Researcher: A phenylalanine sits on the mostly helical face where a nanobody meets our target, a GSKIP domain-containing protein.

The target sequence is: MLEPRPLAEDLYHYKEHYQDMFHELEIIRAVPGEPTAHFRLVSRLPSRRTVEVLLSESAFHVQKDSQEESTLRDAKFESFEQLLSSLDGAEVFGTRLCDLVSQRLREDAGDAKSEADDADL

The starting nanobody is: EVQLVESGGGLVQPGGSLRLSCAASGRIFSPYLMGWYRQAPGKGRELVAGIYISVGATGYADSVKGRFTISRDNAKNTLYLQMNSLRPEDTAVYYCAFVQMRSLLALGGLTAYWGQGTLVTVSS

Predicted starting complex, target first:
């Protein structure tokens, strides 16, 4: 028997832990046990594009897009990462993700940039 | 529990090219990020390029964009870095990294595996 996906928990997770990947994630509706959740996502500068997304067990379904000639309106994605990659472009998304991971790895290791980096020898 | 073996470093003249390889083995599960980091003498380790496997999205440091290309052979779990138009400031030990990504919730719990490094020297 399949368990319902915890959509509300997933959405709060994206908002809390992926915040470097967007300007704003506004939860419109996320009720535990409901089959869908709704959120609004605002991309970072310079575009600050806004999409409204219906989240279900099967898809991230773009309902609205602030871009007038949208290729994303009514599009469906299987993961949040696919949505972000499509919204920002794969190169911008990839760079941001790699930078986030690198920052976290440095923080965990107690970033050891040497004093030599400050000396012009 | 992931082992990484780098190869392909060496001495090359400015403007030259090198191709680095990193073979990954062990317990490998999607999603993960693989990437190349480098460390010049007396400096900290910095990101060069990475690839997030579940989407295939790539990222590059600004200093290497347009010159370096990261790619992966899915069948062999092998990561490549094609380095073109090399400059003296690219001189560094290059490290392959494997980062298990399913633990983003607690980034303090990230598991990263590193290779031993391969030296790239760009000098005339």
């Amino acid at each position: 028997m399949l368990e319902p996906r915890p959509l509300a928990e997933d959405l709060y997770h994206y908002k809390e832990h992926y915040q470097d990947m967007f300007h704003e994630l506004e939860i419109i509706r996320a009720v535990p046990g409901e089959p869908t959740a709704h959120f609004r996502l605002v991309s970072r500068l310079p575009s600050r594009r806004t999409v409204e997304v219906l989240l279900s067990e099967s898809a991230f379904h773009v309902q609205k897009d602030s871009q007038e000639e949208s290729t994303l309106r009514d599009a469906k994605f299987e993961s949040f990462e696919q949505l972000l990659s499509s919204l920002d472009g794969a190169e911008v998304f990839g760079t941001r993700l790699c930078d986030l991971v690198s920052q976290r790895l440095r923080e965990d290791a107690g970033d050891a940039k040497s004093e030599a980096d400050d000396a012009d020898l | 529990e992931v082992q990484l073996v780098e190869s392909g470093g060496g001495l090359v003249q400015p403007g030259g090219s090198l191709r680095l390889s990193c073979a990954a083995s062990g317990r490998i599960f999607s999603p993960y990020l693989m990437g190349w980091y480098r460390q010049a003498p007396g400096k900290g380790r910095e990101l060069v390029a990475g690839i997030y496997i579940s989407v295939g999205a790539t990222g590059y440091a600004d200093s290497v964009k347009g010159r370096f290309t990261i790619s992966r052979d899915n069948a062999k779990n092998t990561l490549y870095l094609q380095m073109n138009s090399l400059r003296p400031e690219d001189t560094a030990v290059y490290y392959c990294a494997f980062v298990q990504m399913r633990s983003l919730l607690a980034l303090g719990g990230l598991t990263a595996y590193w290779g031993q490094g391969t030296l790239v020297t760009v000098s005339s």

What holds them together?

Modeller: That phenylalanine, target F93, lies against binder Y52 and A57. Binder L33, L47 and V99 together cover target C98 and V101, and binder Y37 hydrogen-bonds to target S102. Numbering is sequential along each chain, with no antibody scheme. All structures and outcomes here are computed, not measured.

Researcher: Each candidate builds on the best design so far, the template. Sort T58D into one of three bins: stronger binder, weaker binder, or no change.

Modeller: Weaker binder, by prediction. Threonine and aspartate at this CDR2 position both only graze target A90, E91, G94 and T95. A negative charge near E91 may outweigh the contacts gained elsewhere.

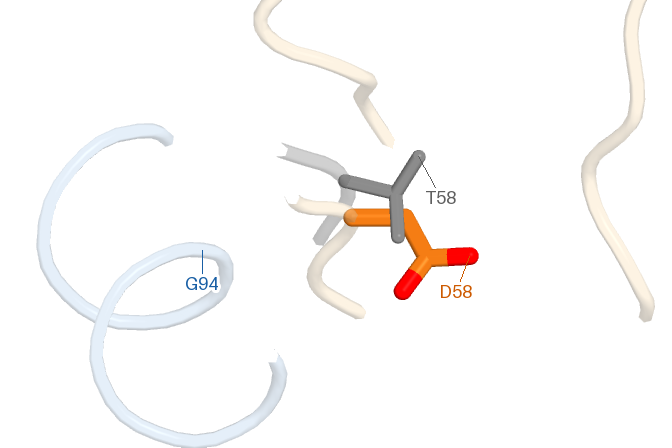
T58D is shown near target G94, with the old side chain gray, the new one orange and the target blue. Throughout, dashed lines are the polar contacts of just the one model drawn; the text goes by what most predictions agree on, which may be fewer bonds.

Researcher: How's binding affected by L104Y?

Modeller: Positively, in the model. The CDR3 leucine rests on target Y18, whereas tyrosine packs against target R5 and D10 and hydrogen-bonds to both. A ring bearing a hydroxyl seems to suit this charged patch, although binder M101 leaves target V101. This becomes the template.

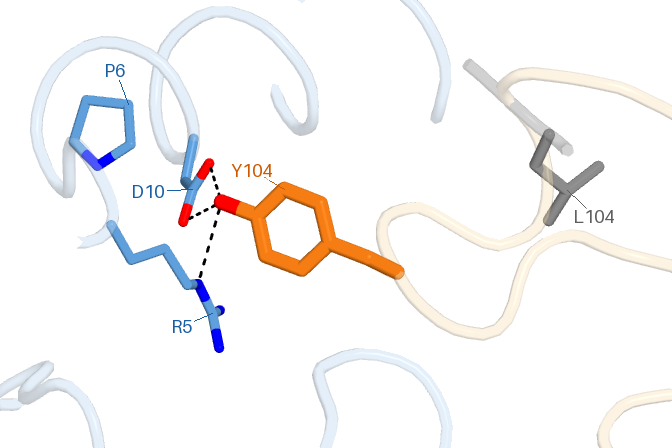
L104Y is shown with target R5, P6 and D10, the old binder overlaid on the new pose.

Researcher: Would L105F make the binder better?

Modeller: Probably not; it looks worse in the prediction. The template's CDR3 leucine sits against target H13 and Y14, while phenylalanine only skims H13, H17 and Y18. The larger, flat ring may fit poorly among these aromatics.

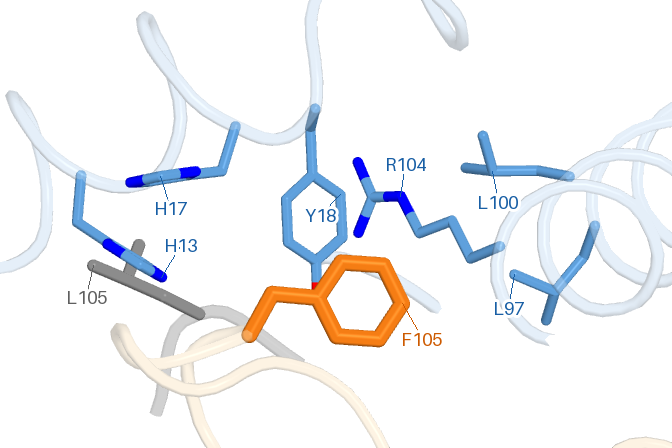
L105F is shown with target H13, H17 and Y18, the old binder overlaid on the new pose.

Researcher: Is the G59F variant predicted to bind the target more strongly?

Modeller: No, it is predicted to bind far more weakly. This CDR2 glycine lies close to target G94, T95 and C98, and with phenylalanine the nanobody cannot be placed reliably. There is probably no room for a ring against that helix.

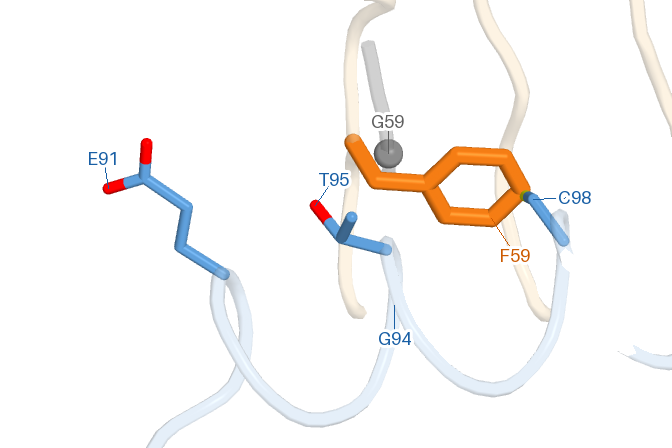
G59F is overlaid on the earlier pose, beside target E91, G94, T95 and C98.

Researcher: Which bin takes V55T: stronger, weaker, or no change?

Modeller: Weaker, as modelled. The CDR2 valine contacts target E81 and Q82, and threonine keeps only Q82. Their shapes are similar, so trading a methyl for a hydroxyl probably costs nonpolar packing.

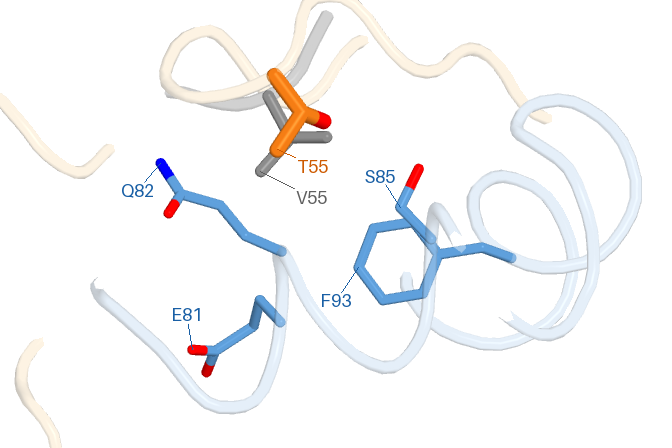
V55T is shown with target E81, Q82, S85 and F93.

Researcher: How's binding affected by L105M in the nanobody?

Modeller: Negatively, by prediction. Methionine merely brushes target H13, giving up leucine's packing on H13 and Y14, and binder Y104 stops packing against target R5 and D10. A flexible chain may brace this loop less well.

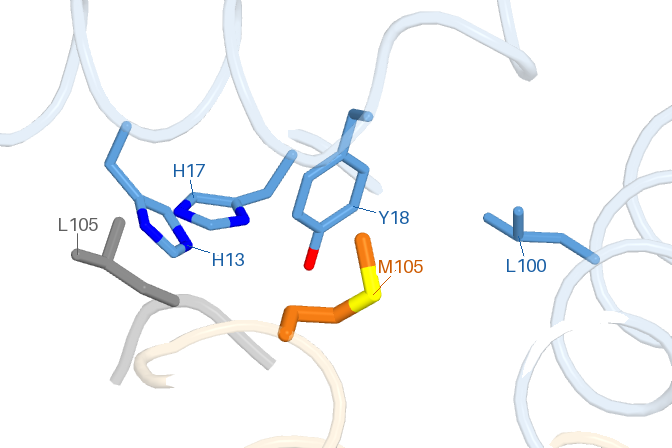
L105M is shown with target H13, H17, Y18 and L100, the old binder overlaid on the new pose.

Researcher: Would L33Y make the binder better?

Modeller: Probably not; predicted binding looks unchanged. Tyrosine in CDR1 covers target C98 and V101, as leucine does. The nanobody shifts, bringing its Y37 and W114 onto target L105 while its V99 leaves target V101. Those changes may cancel out, and the template keeps leucine.

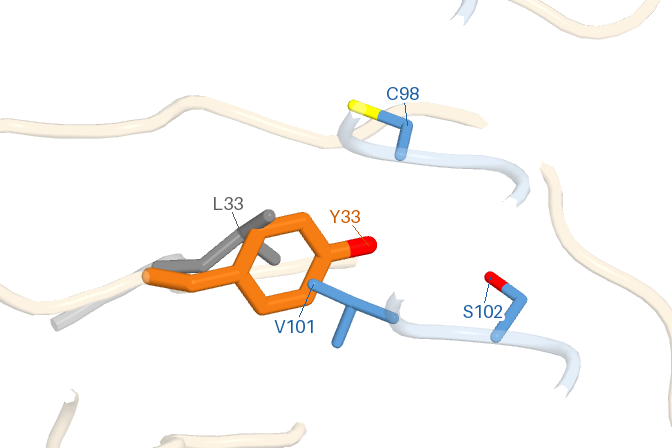
L33Y is shown with target C98, V101 and S102.

Researcher: Is the L110W variant predicted to bind more strongly?

Modeller: No, it is expected to bind much more weakly. The CDR3 leucine leans on target R104, and tryptophan also reaches V101. But the pose moves, and binder Y104 loses its packing against target R5 and D10. The added bulk seems to disturb the rest of the loop.

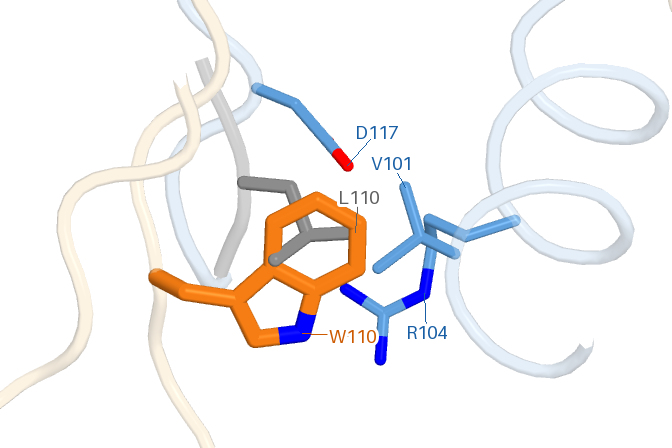
L110W is shown with target V101, R104 and D117.

Researcher: Sort S54E: stronger binder, weaker binder, or no change.

Modeller: Stronger binder, as computed. The CDR2 serine has no lasting contact, while the longer glutamate hydrogen-bonds to target S79, and binder V55 gains packing on target F93. These gains apparently outweigh the like charge of target E81 nearby. E54 joins Y104 in the template.

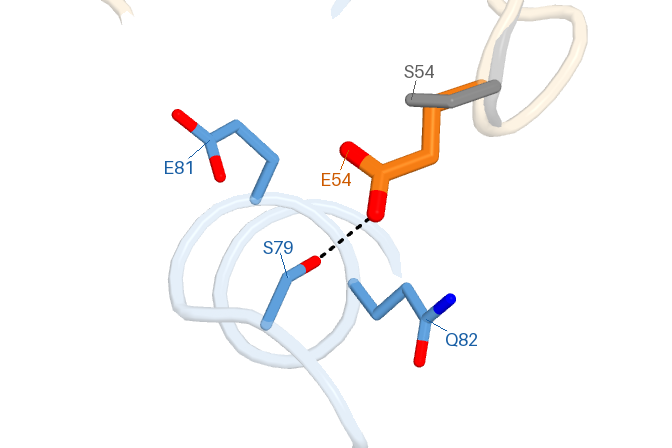
S54E is shown with target S79, E81 and Q82.

Researcher: How's binding affected by L33G?

Modeller: Very negatively, in the prediction. Glycine removes the side chain covering target C98 and V101, and no dependable pose emerges. That nonpolar contact probably helps seat the nanobody.

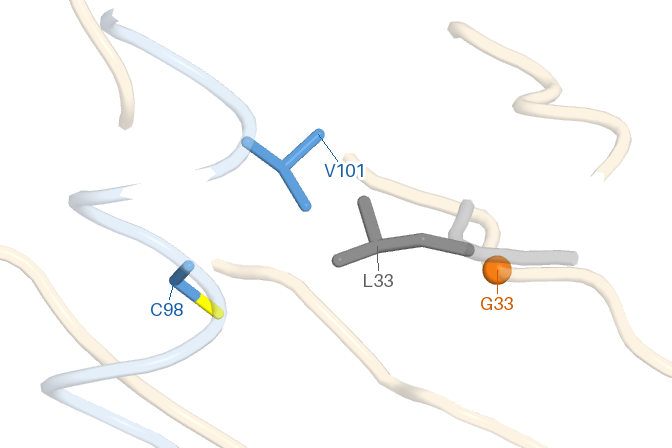
L33G is shown with target C98 and V101.

Researcher: Would L105P make the binder better?

Modeller: Probably not; modelled binding looks the same. Proline keeps leucine's contacts with target H13 and Y14 but drops D10. New hydrogen bonds, from binder Y104 to target Y14 and from the binder's A106 backbone to target Y18, may compensate. The template is unchanged.

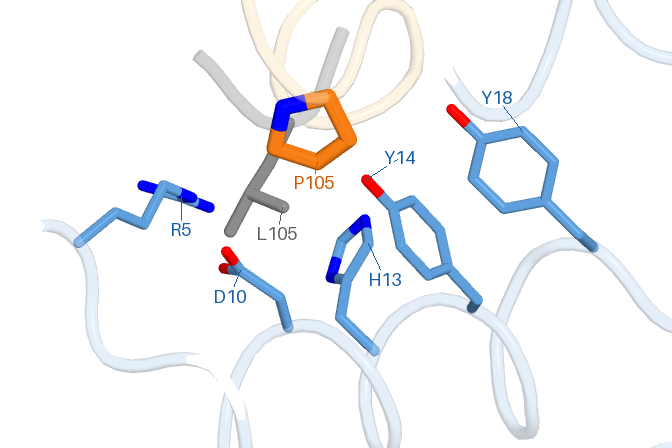
L105P is shown with target D10, H13, Y14 and Y18.

Researcher: Is the A112T variant predicted to bind more strongly?

Modeller: No, the prediction is far weaker binding. Both side chains at this CDR3 position touch target L105. With threonine, however, binder Y104 stops packing on target R5, and the binder's own L105 loses target D10 and Y14. The branched side chain may push the loop out of place.

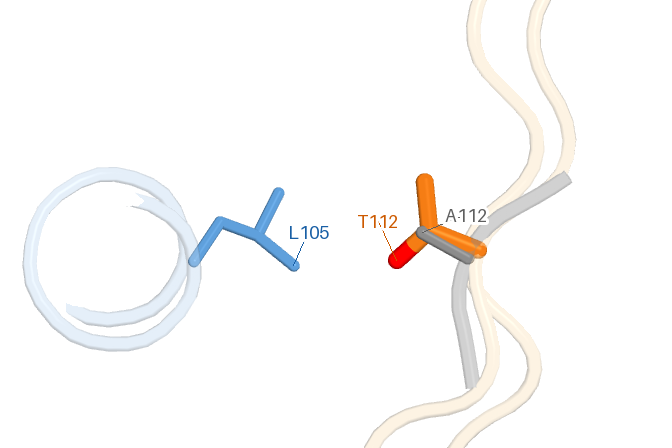
A112T is shown with target L105.

Researcher: Where does Y104I fall: stronger, weaker, or no change?

Modeller: Weaker, by prediction. Isoleucine still lies against target R5 and D10 but cannot make tyrosine's hydrogen bond to D10. That suggests the hydroxyl contributes something packing alone does not.

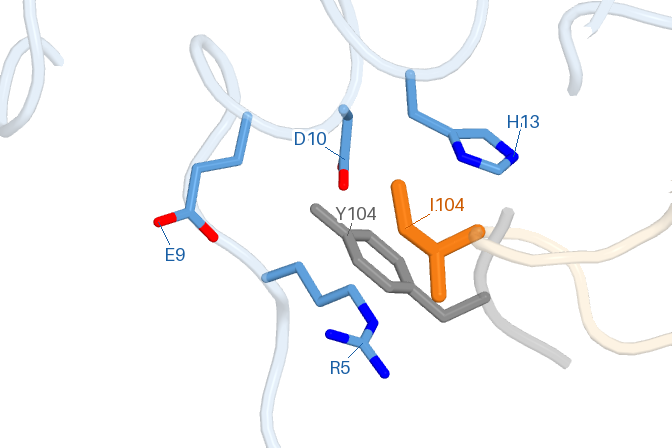
Y104I is shown with target R5, E9, D10 and H13, the old binder overlaid on the new pose.

Researcher: How's binding affected by V99L?

Modeller: Negatively, as modelled. The CDR3 valine touches target V101, and leucine reaches target L105 as well. Meanwhile binder L33 loses target V101, and binder L105 loses target Y14. The extra length may crowd a spot that is already filled.

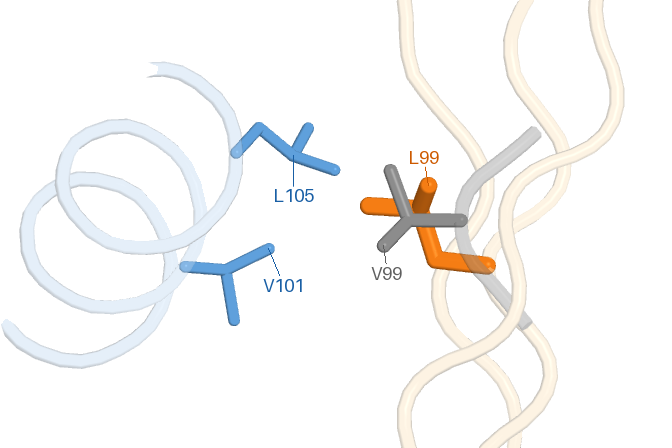
V99L is shown with target V101 and L105.

Researcher: Would L105I make the binder better?

Modeller: Probably, yes, going by the prediction. Isoleucine holds target H13 and Y14 and releases D10. The binder's A106 backbone gains a hydrogen bond to target Y18, and its L110 reaches target V101, though its L33 and Y104 stop packing on target V101 and R5 respectively. Branching near the backbone may settle the loop. Proline gains the same backbone bond without benefit, so that bond alone is an unlikely explanation. I105 enters the template.

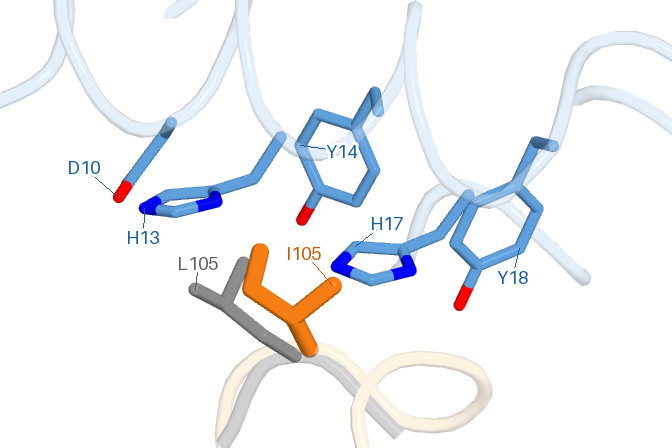
L105I is shown with target D10, H13, Y14, H17 and Y18.

Researcher: Is the Y104V variant predicted to bind more strongly?

Modeller: No, it appears weaker in the model. Tyrosine packs against target D10 and hydrogen-bonds to it, whereas valine keeps no consistent contact. It is probably too short, and it has no polar group to offer.

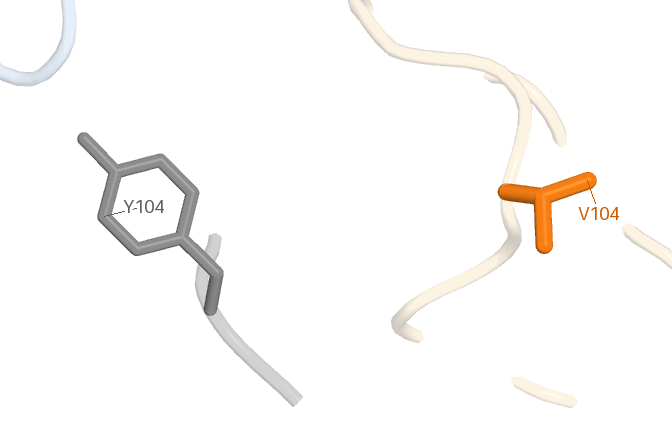
Y104V is shown with the old binder overlaid on the new pose and no target residue close enough to draw.

Researcher: Sort L33F: stronger binder, weaker binder, or no change.

Modeller: A much weaker binder, as computed. Leucine in this template touches target L97 and C98, while phenylalanine touches C98 and V101. Binder Y37 and E54 gain contacts, but binder Y104 loses target D10 and binder I105 loses target Y14. Those CDR3 losses may be the cost. Ring size alone cannot explain it, since tyrosine is tolerated here in an earlier template.

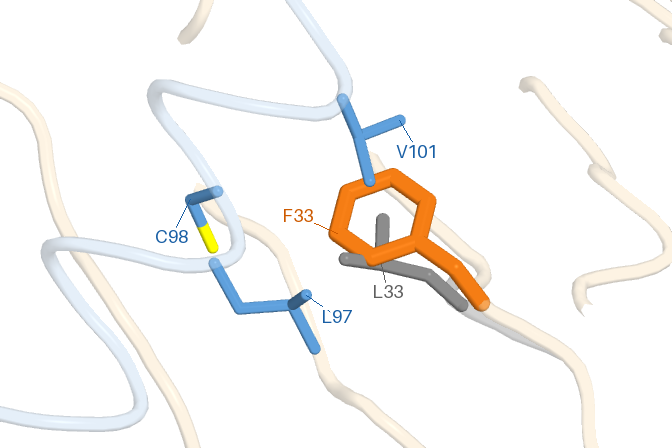
L33F is shown with target L97, C98 and V101.

Researcher: Which candidate is best overall?

Modeller: The one carrying the replacements S54E+L104Y+L105I. It is predicted to bind far better than the start, with a confidently modelled interface.

Its sequence is: EVQLVESGGGLVQPGGSLRLSCAASGRIFSPYLMGWYRQAPGKGRELVAGIYIEVGATGYADSVKGRFTISRDNAKNTLYLQMNSLRPEDTAVYYCAFVQMRSYIALGGLTAYWGQGTLVTVSS

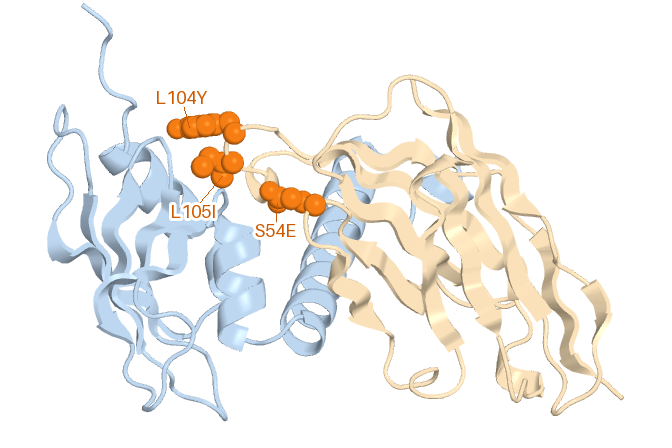
The final complex shows the target in pale blue and the binder in pale orange, with the changed side chains as orange spheres.

Researcher: What does this target want from a binder?

Modeller: The predictions favor closely fitted, mostly nonpolar side chains along the target helix from F93 to L105. Binder Y52, V55 and A57 surround F93, while binder L33, L47, V99, L107, L110, A112 and W114 cover the rest, and binder Y37 hydrogen-bonds to target S102.

Away from that helix, they favor side chains that can reach a hydrogen-bond partner: glutamate at binder 54 for target S79, and tyrosine at binder 104 for target D10. Against target H13 and Y14, binder 105 does best with isoleucine, followed by leucine or proline, and worse with phenylalanine or methionine.

On the binder, they disfavor aspartate at 58, threonine at 55, aliphatic residues at 104, and glycine or phenylalanine at 33. They also disfavor the larger side chains tried at 59, 99, 110 and 112. Even where extra bulk adds a local contact, it often comes with a poorer CDR3 fit against the target's R5, D10 and Y14 patch.